# Tuning a helical minibinder against a methyltransferase-like protein

The target is a methylated-DNA-protein-cysteine methyltransferase-like protein from Steroidobacteraceae. Its site combines a helical stretch near the C-terminus, where leucines and a tryptophan lie among charged residues, with neighbouring loops and helices.

Target sequence: MARGKQGRRQAKTSSKKAKAKSSSTSAAKQSAAVTSANDIPGRILAAVRRIPRGKVCSYGDVADVAGLPRRARLVGTVLRQTPASRDLPWFRVINAGGRISFPAGSDAYKRQRSKLEAEGVVFIGGRVDLKKYGWPSREAELDELLWKMD

The 68-residue starting binder: SLKKIINFIMYKKKMRKLHLWFIREIKKFIKANGGKPSEKDFREFLKELTKLYNKQKRRLFIHYIINQ

In silico complex, binder last:
């Protein structure tokens, strides 16, 4: 029984990632071993590995970092299927409300919260202040959007 | 003057970017929560997002006024 969408469980990551590139003109290339751009689970895991110690990232922001906008549910699925034996900071992924997705009081919730607290993340009322602990910084991204001419 | 017109157009363009960003963040939040976020989580998200929106709206307006 899977509890929540954090990748607390370990699964064979990237074992099945043979998705063709979205280019419609490269049929011969699509039959070969795919590039990292076609390794969707691998891209998600790489994005999760980039979350710094002491920071958290929402499922949606992990998807954005992985170059997969609007695929937050896929992030949860991939994390759920990834074996916990990998050195993967799955516990740094939380929902966009700043809360752990596991039910409060469950063993999975307690384990994830303990790991985050060990990294200095503070919970107030079961919520993490995403302004302080969020990665990538939403405020910095917005500043760049509005005040940079690119 | 032409400079004032250009300044106003740039201000409106940046305000449109801010509005579109706000809508996109809400859509991302809802989608990330399976289309059905809890009322409590959505309210808390919206409160924090609105703080950022209002901060930037104020900055854009002040910048526009100062450069008139």
């Amino acid at each position: 029984m899977a509890r929540g969408k954090q990748g607390r469980r370990q699964a064979k990551t990237s074992s099945k990632k043979a998705k063709a590139k979205s280019s419609s003109t490269s049929a011969a290339k699509q039959s070969a071993a795919v590039t990292s751009a076609n390794d969707i689970p691998g891209r998600i895991l790489a994005a999760v590995r980039r979350i710094p110690r002491g920071k958290v990232c929402s499922y949606g922001d992990v998807a954005d970092v992985a170059g997969l906008p609007r695929r937050a549910r896929l992030v949860g699925t991939v994390l759920r299927q990834t074996p916990a034996s990998r050195d993967l900071p799955w516990f740094r992924v939380i929902n966009a409300g700043g809360r752990i997705s596991f039910p409060a009081g469950s063993d999975a919730y307690k384990r994830q919260r303990s790991k985050l607290e060990a990294e200095g993340v503070v919970f107030i009322g079961g919520r993490v202040d995403l302004k302080k602990y969020g990665w990538p910084s939403r405020e910095a991204e917005l500043d760049e959007l509005l005040w940079k001419m690119d | 003057s032409l400079k004032k017109i250009i300044n106003f157009i740039m201000y409106k363009k940046k305000m449109r970017k801010l509005h579109l960003w706000f809508i996109r963040e809400i859509k991302k939040f809802i989608k990330a929560n399976g289309g059905k976020p809890s009322e409590k989580d959505f309210r808390e998200f919206l409160k924090e997002l609105t703080k950022l929106y209002n901060k930037q709206k104020r900055r854009l307006f002040i910048h526009y006024i100062i450069n008139q």

The binder meets this site with two helices. Every structure and binding effect described here is computed, and none is measured experimentally. Each candidate mutates the current lead, initially the starting binder, and is compared with it.

## 1. W21A+R24I

W21A+R24I, both in helix 1, gives a poorer predicted binder. Binder W21 originally rests against target R138, L142 and L145, while R24 has no consistent partner. The mutant cannot be placed reliably. Losing the large ring is the likelier cause, though neither mutation is tested alone.

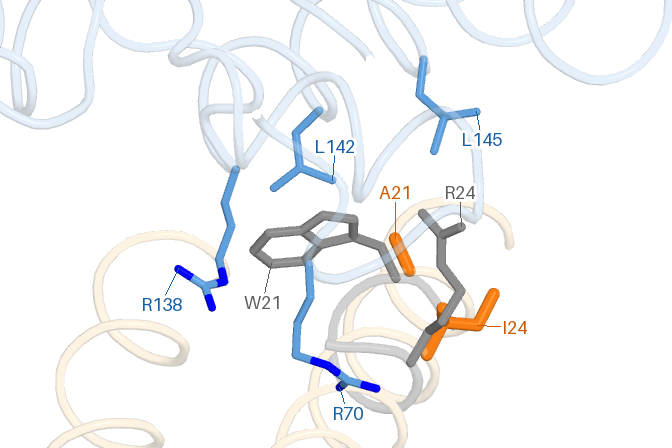
W21A+R24I near target R70, R138, L142 and L145, with old side chains gray, new ones orange and target residues blue. The close-ups each come from a single predicted structure, whose polar contacts are dashed; some don't hold up in repeat predictions, and the text doesn't count them.

## 2. K40E

With K40E in helix 2, predicted affinity is about the same. The binder shifts, but neither side chain engages the target consistently, which may explain why reversing the charge matters little.

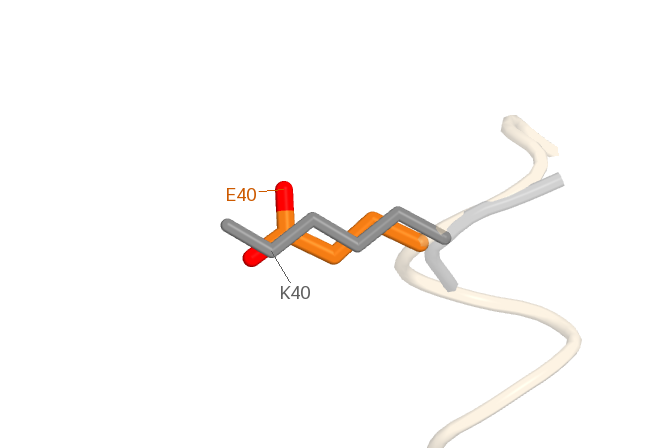
K40E, with the old binder overlaid on the new pose and no target residue close enough to draw.

## 3. L18V+L60N

L18V+L60N is expected to hurt badly. In the lead, L18 of helix 1 meets target L142 and L146, and L60 of helix 2 meets target W147. No dependable pose remains, probably because shortening one leucine and making the other polar together undermine this hydrophobic patch.

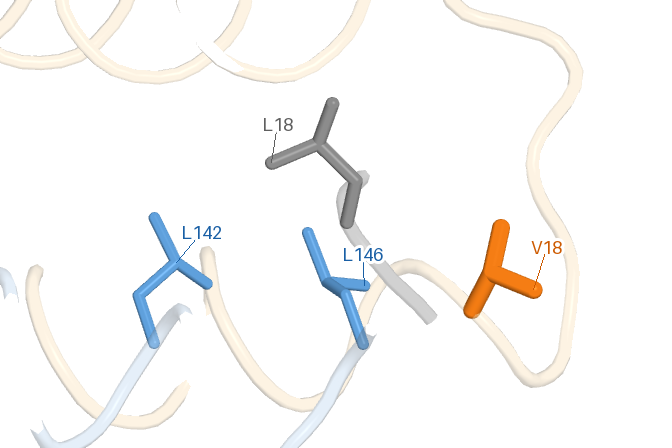
L18V overlaid on the earlier pose, beside target L142 and L146.

## 4. L52I

L52I in helix 2 leaves predicted affinity essentially unchanged. Leucine touches target R138 and E139; isoleucine keeps only E139, while binder E25 now leans on R138. This looks like an even trade.

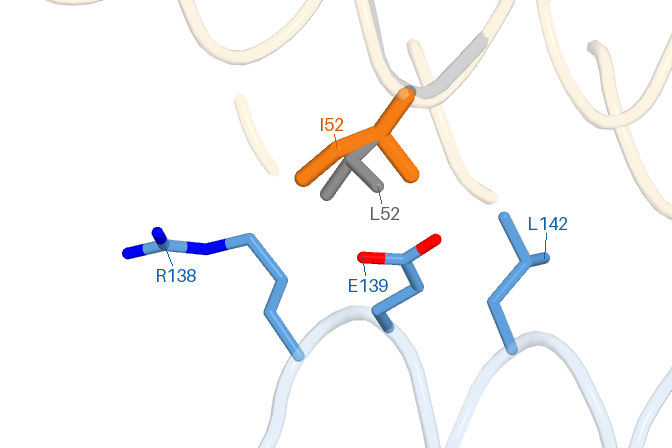
L52I with target R138, E139 and L142.

## 5. F29K+F45W

F29K+F45W is expected neither to help nor to hurt. Position 29 in helix 1 gives up its packing against target A96. In helix 2, F45 only grazes target A96 and R138, and tryptophan grazes R138 alone. The starting binder remains the current lead.

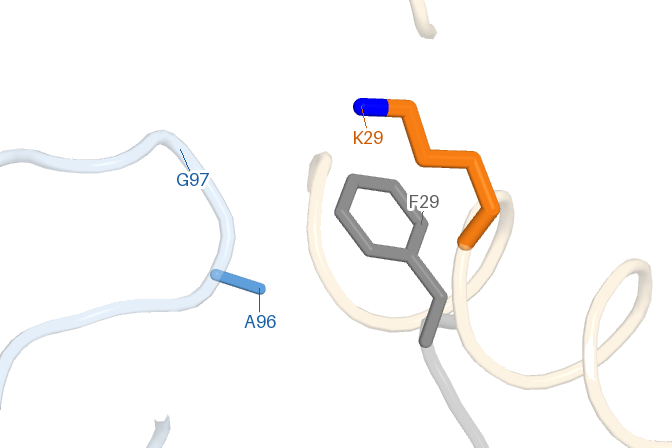
F29K beside target A96 and G97.

## 6. A32Y+F45E

The modelled interface improves with A32Y+F45E, which becomes the current lead. In helix 1, Y32 brushes target A96 and R127, where alanine had no regular contact. E45 replaces a barely engaged ring with salt bridges to target K131 and R138. The binder shifts, bringing its E25 and L49 against R138. An acid suits these basic neighbours, although both mutations may contribute.

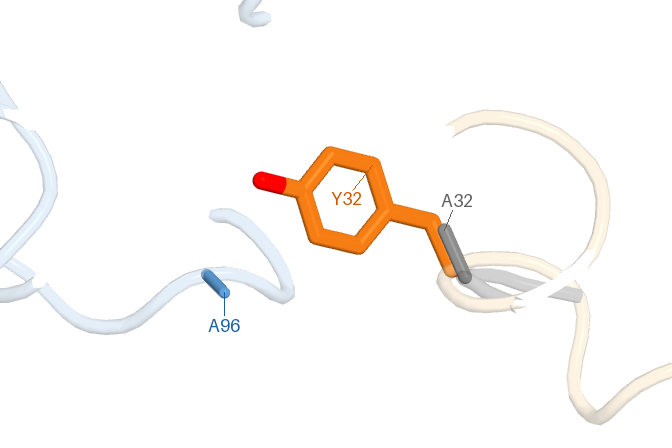
A32Y near target A96, with the old binder overlaid on the new pose.

## 7. L49M

L49M in helix 2 yields a comparable predicted binder and is not kept. Leucine lies against target R138, whereas methionine only skims it, so a looser contact seems tolerable.

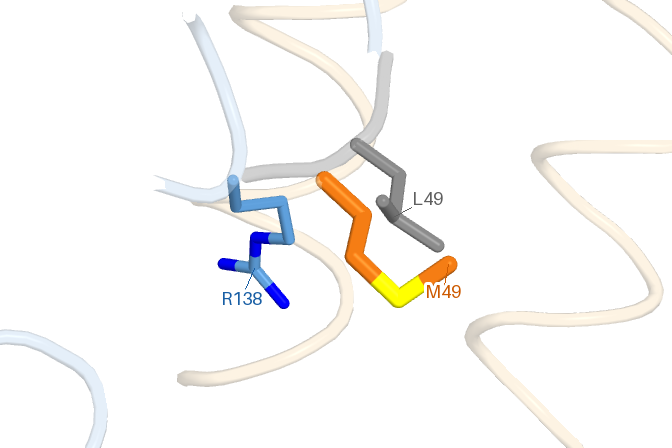
L49M beside target R138.

## 8. L49G

L49G makes the design far less likely to bind, by the model. The side chain that met target R138 is gone, and the binder's placement becomes uncertain. Unlike leucine and methionine, glycine offers no hydrophobic bulk and tends to destabilize helices; either could explain the loss.

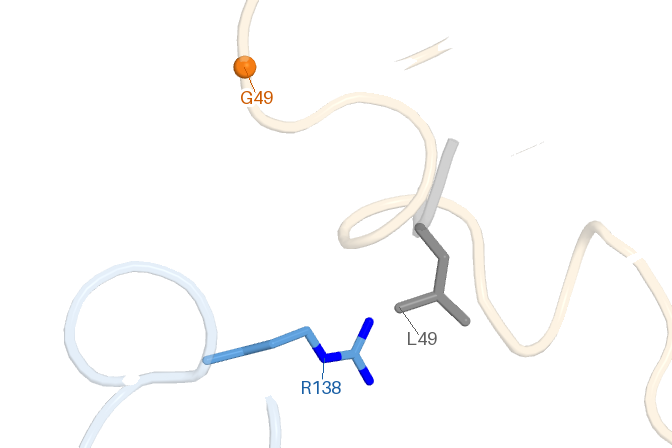
L49G overlaid on the earlier pose, beside target R138.

## 9. R24K

Predicted affinity is higher with R24K in helix 1, and it is carried forward. Arginine by now forms a salt bridge with target D64; lysine bridges both D64 and E141, perhaps fitting better between the acids. Binder K28 also gains a bridge to target D61, and binder K31 reaches target A96, although W21 loses its packing against R138.

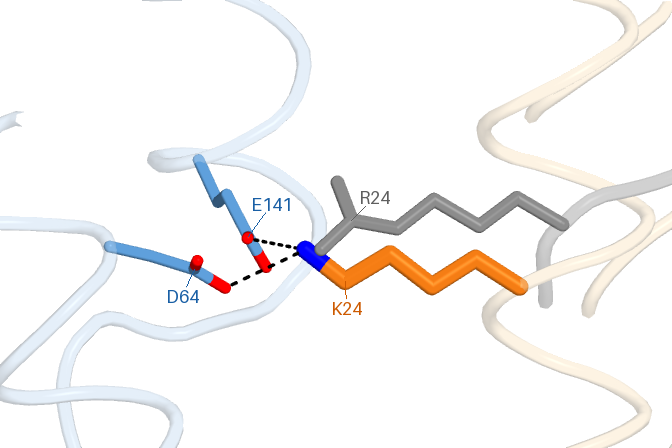
R24K with target D64 and E141.

## 10. E25W

E25W in helix 1 makes the modelled interface deteriorate sharply. Glutamate sits against target R138, close to the like charge of target E141. Tryptophan removes that charge but leaves no convincing pose, suggesting that its ring is too bulky here.

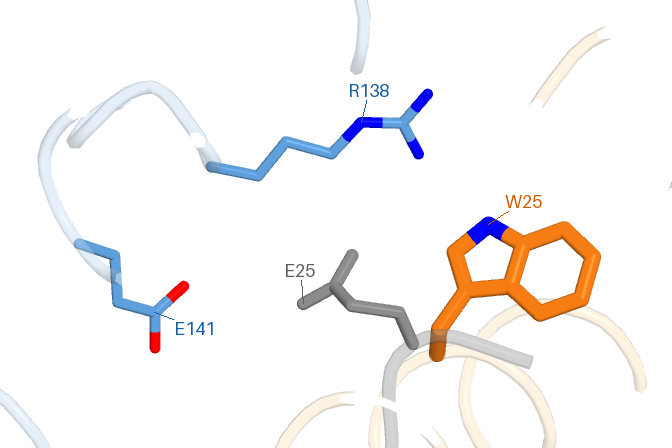
E25W overlaid on the earlier pose, near target R138 and E141.

## 11. K17Q

After K17Q in helix 1, the design is about as likely to bind, by the model, and the lead stands. Both side chains rest on target L145, a contact that apparently needs no positive charge.

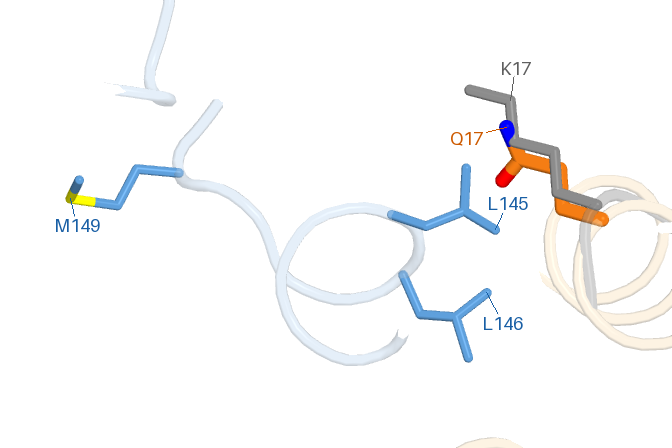
K17Q with target L145, L146 and M149.

## 12. E45V

Predicted affinity is much lower with E45V. Valine cannot maintain helix 2's salt bridges to target K131 and R138. The binder moves, and its K24, E25 and K31 lose contact with target E141, R138 and A96, respectively. This single mutation suggests that the glutamate helps position both helices.

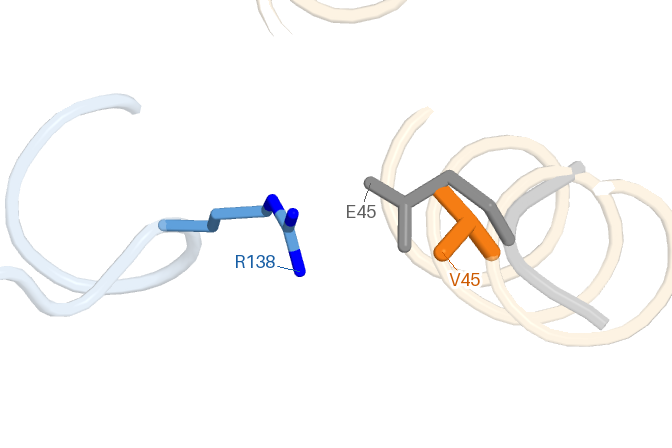
E45V near target R138, with the old binder overlaid on the new pose.

## 13. E25I

E25I is expected to help and joins the current lead. Isoleucine makes only glancing contact with target R138 and E141, but removes an acid from beside E141. Binder W21 now packs against both and hydrogen-bonds to E141. Meanwhile, binder L18 leaves target L142, and binder Q56 loses its hydrogen bond to target D143. Relieving repulsion without tryptophan's bulk plausibly explains the gain.

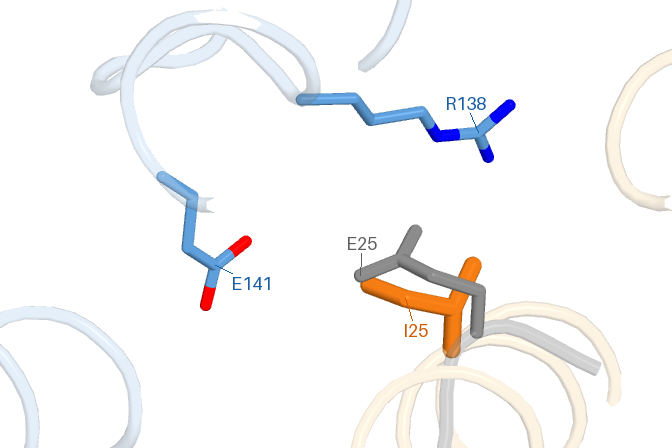
E25I with target R138 and E141.

## 14. K28H+E45Q

K28H+E45Q produces a far poorer predicted binder. Helix 1 loses the K28 salt bridge to target D61, helix 2 loses the E45 bridges to target K131 and R138, and neither replacement finds a lasting partner. Binder Y32 also loses contacts with target R127 and L130. Glutamine resembles glutamate in shape, so charge probably matters, but the effects of the two mutations cannot be separated.

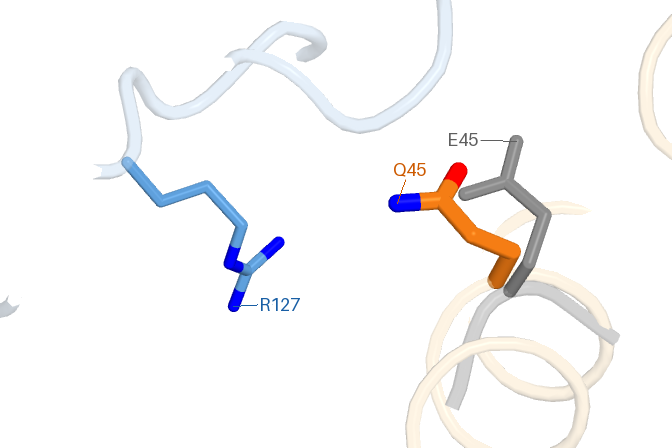
E45Q near target R127, with the old binder overlaid on the new pose.

## 15. N33K

N33K in helix 1 gives a better predicted binder, which becomes the current lead. Both side chains scarcely reach target R127, and binder Y32 loses a hydrogen bond to that residue. The contacts do not explain this gain.

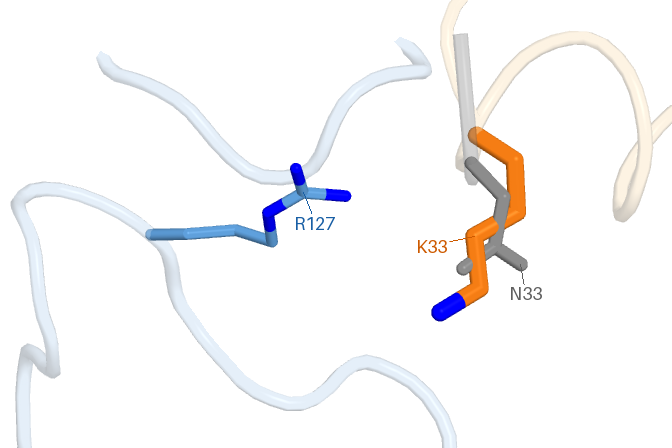
N33K beside target R127.

## 16. Y32E+E45F

With Y32E+E45F, the modelled interface deteriorates severely. In the lead, Y32 nestles against target G97, G98, R127 and L130, with backbone-mediated hydrogen bonds to R127 and V128. In the shifted pose, E32 instead contacts target Y59, G60, A72 and A96. F45 lies against target A96 and G97, and the bridges to K131 and R138 vanish. The new contacts apparently cannot replace the old ones.

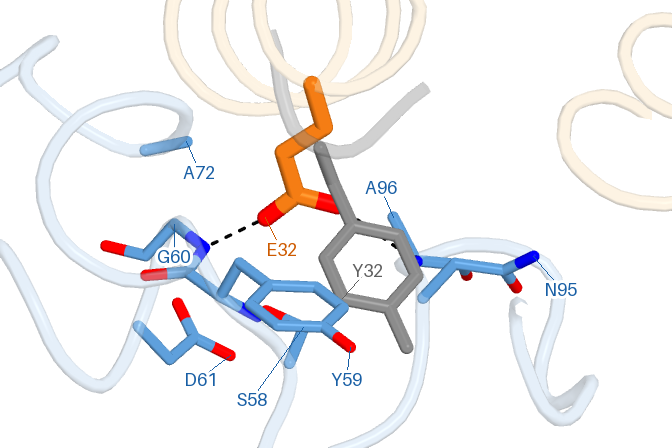
Y32E near target residues including Y59, G60, A72 and A96, with the old binder overlaid on the new pose.

## 17. L18D+K24Q

L18D+K24Q, both in helix 1, is expected to hurt greatly. The lead's L18 touches target L146, and its K24 bridges target D64 and E141; the mutant has no trustworthy placement. Putting an acid beside a hydrophobic patch and removing a base from between two acids could each contribute.

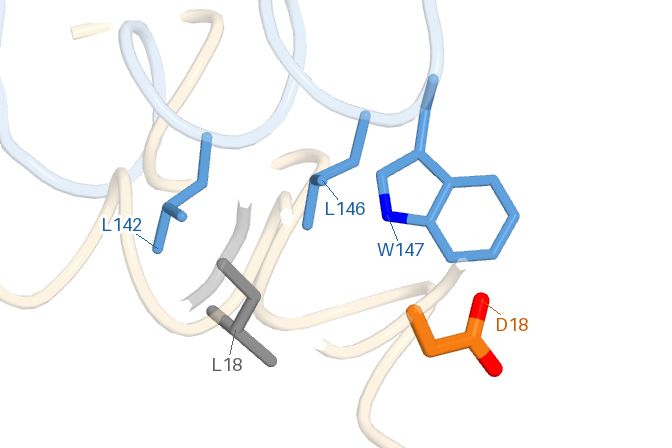
L18D overlaid on the earlier pose, near target L142, L146 and W147.

## The final design

Candidate 15 is the best overall. It carries R24K+E25I+A32Y+N33K+F45E and is a far better predicted binder than the start, with a confidently modelled interface.

Final sequence: SLKKIINFIMYKKKMRKLHLWFIKIIKKFIKYKGGKPSEKDFREELKELTKLYNKQKRRLFIHYIINQ

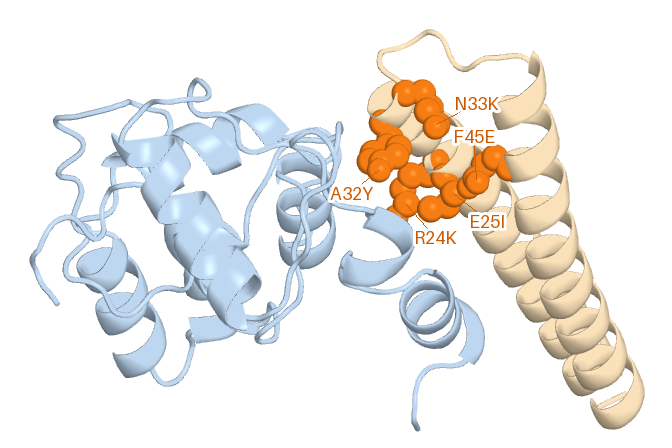
The whole final complex, with the target pale blue, the binder pale orange and side chains that differ from the start as orange spheres.

## What this target wants from a binder

The predictions favor hydrophobic and aromatic packing along the target's L142, L145, L146 and W147. Binder L18, W21, L52 and L60 cover this patch, supported by Q56, R59 and H63. Binder Y32 adds a ring and hydrogen bonds at the target's loops. The evidence for L18, W21, Y32 and L60 comes from paired mutations, so their individual weights are uncertain.

They also favor complementary charges: glutamate at binder position 45 for target K131 and R138, lysine at 24 for target D64 and E141, and probably lysine at 28 for target D61. Position 25 does best with a moderately sized, uncharged isoleucine, and lysine is preferred at 33 for unclear reasons.

By the model, a binder should avoid losing the acid at 45, placing an acid or a bulky ring at 25, or putting glycine at 49. Smaller or polar replacements at 18, 21 and 60 also look unfavorable.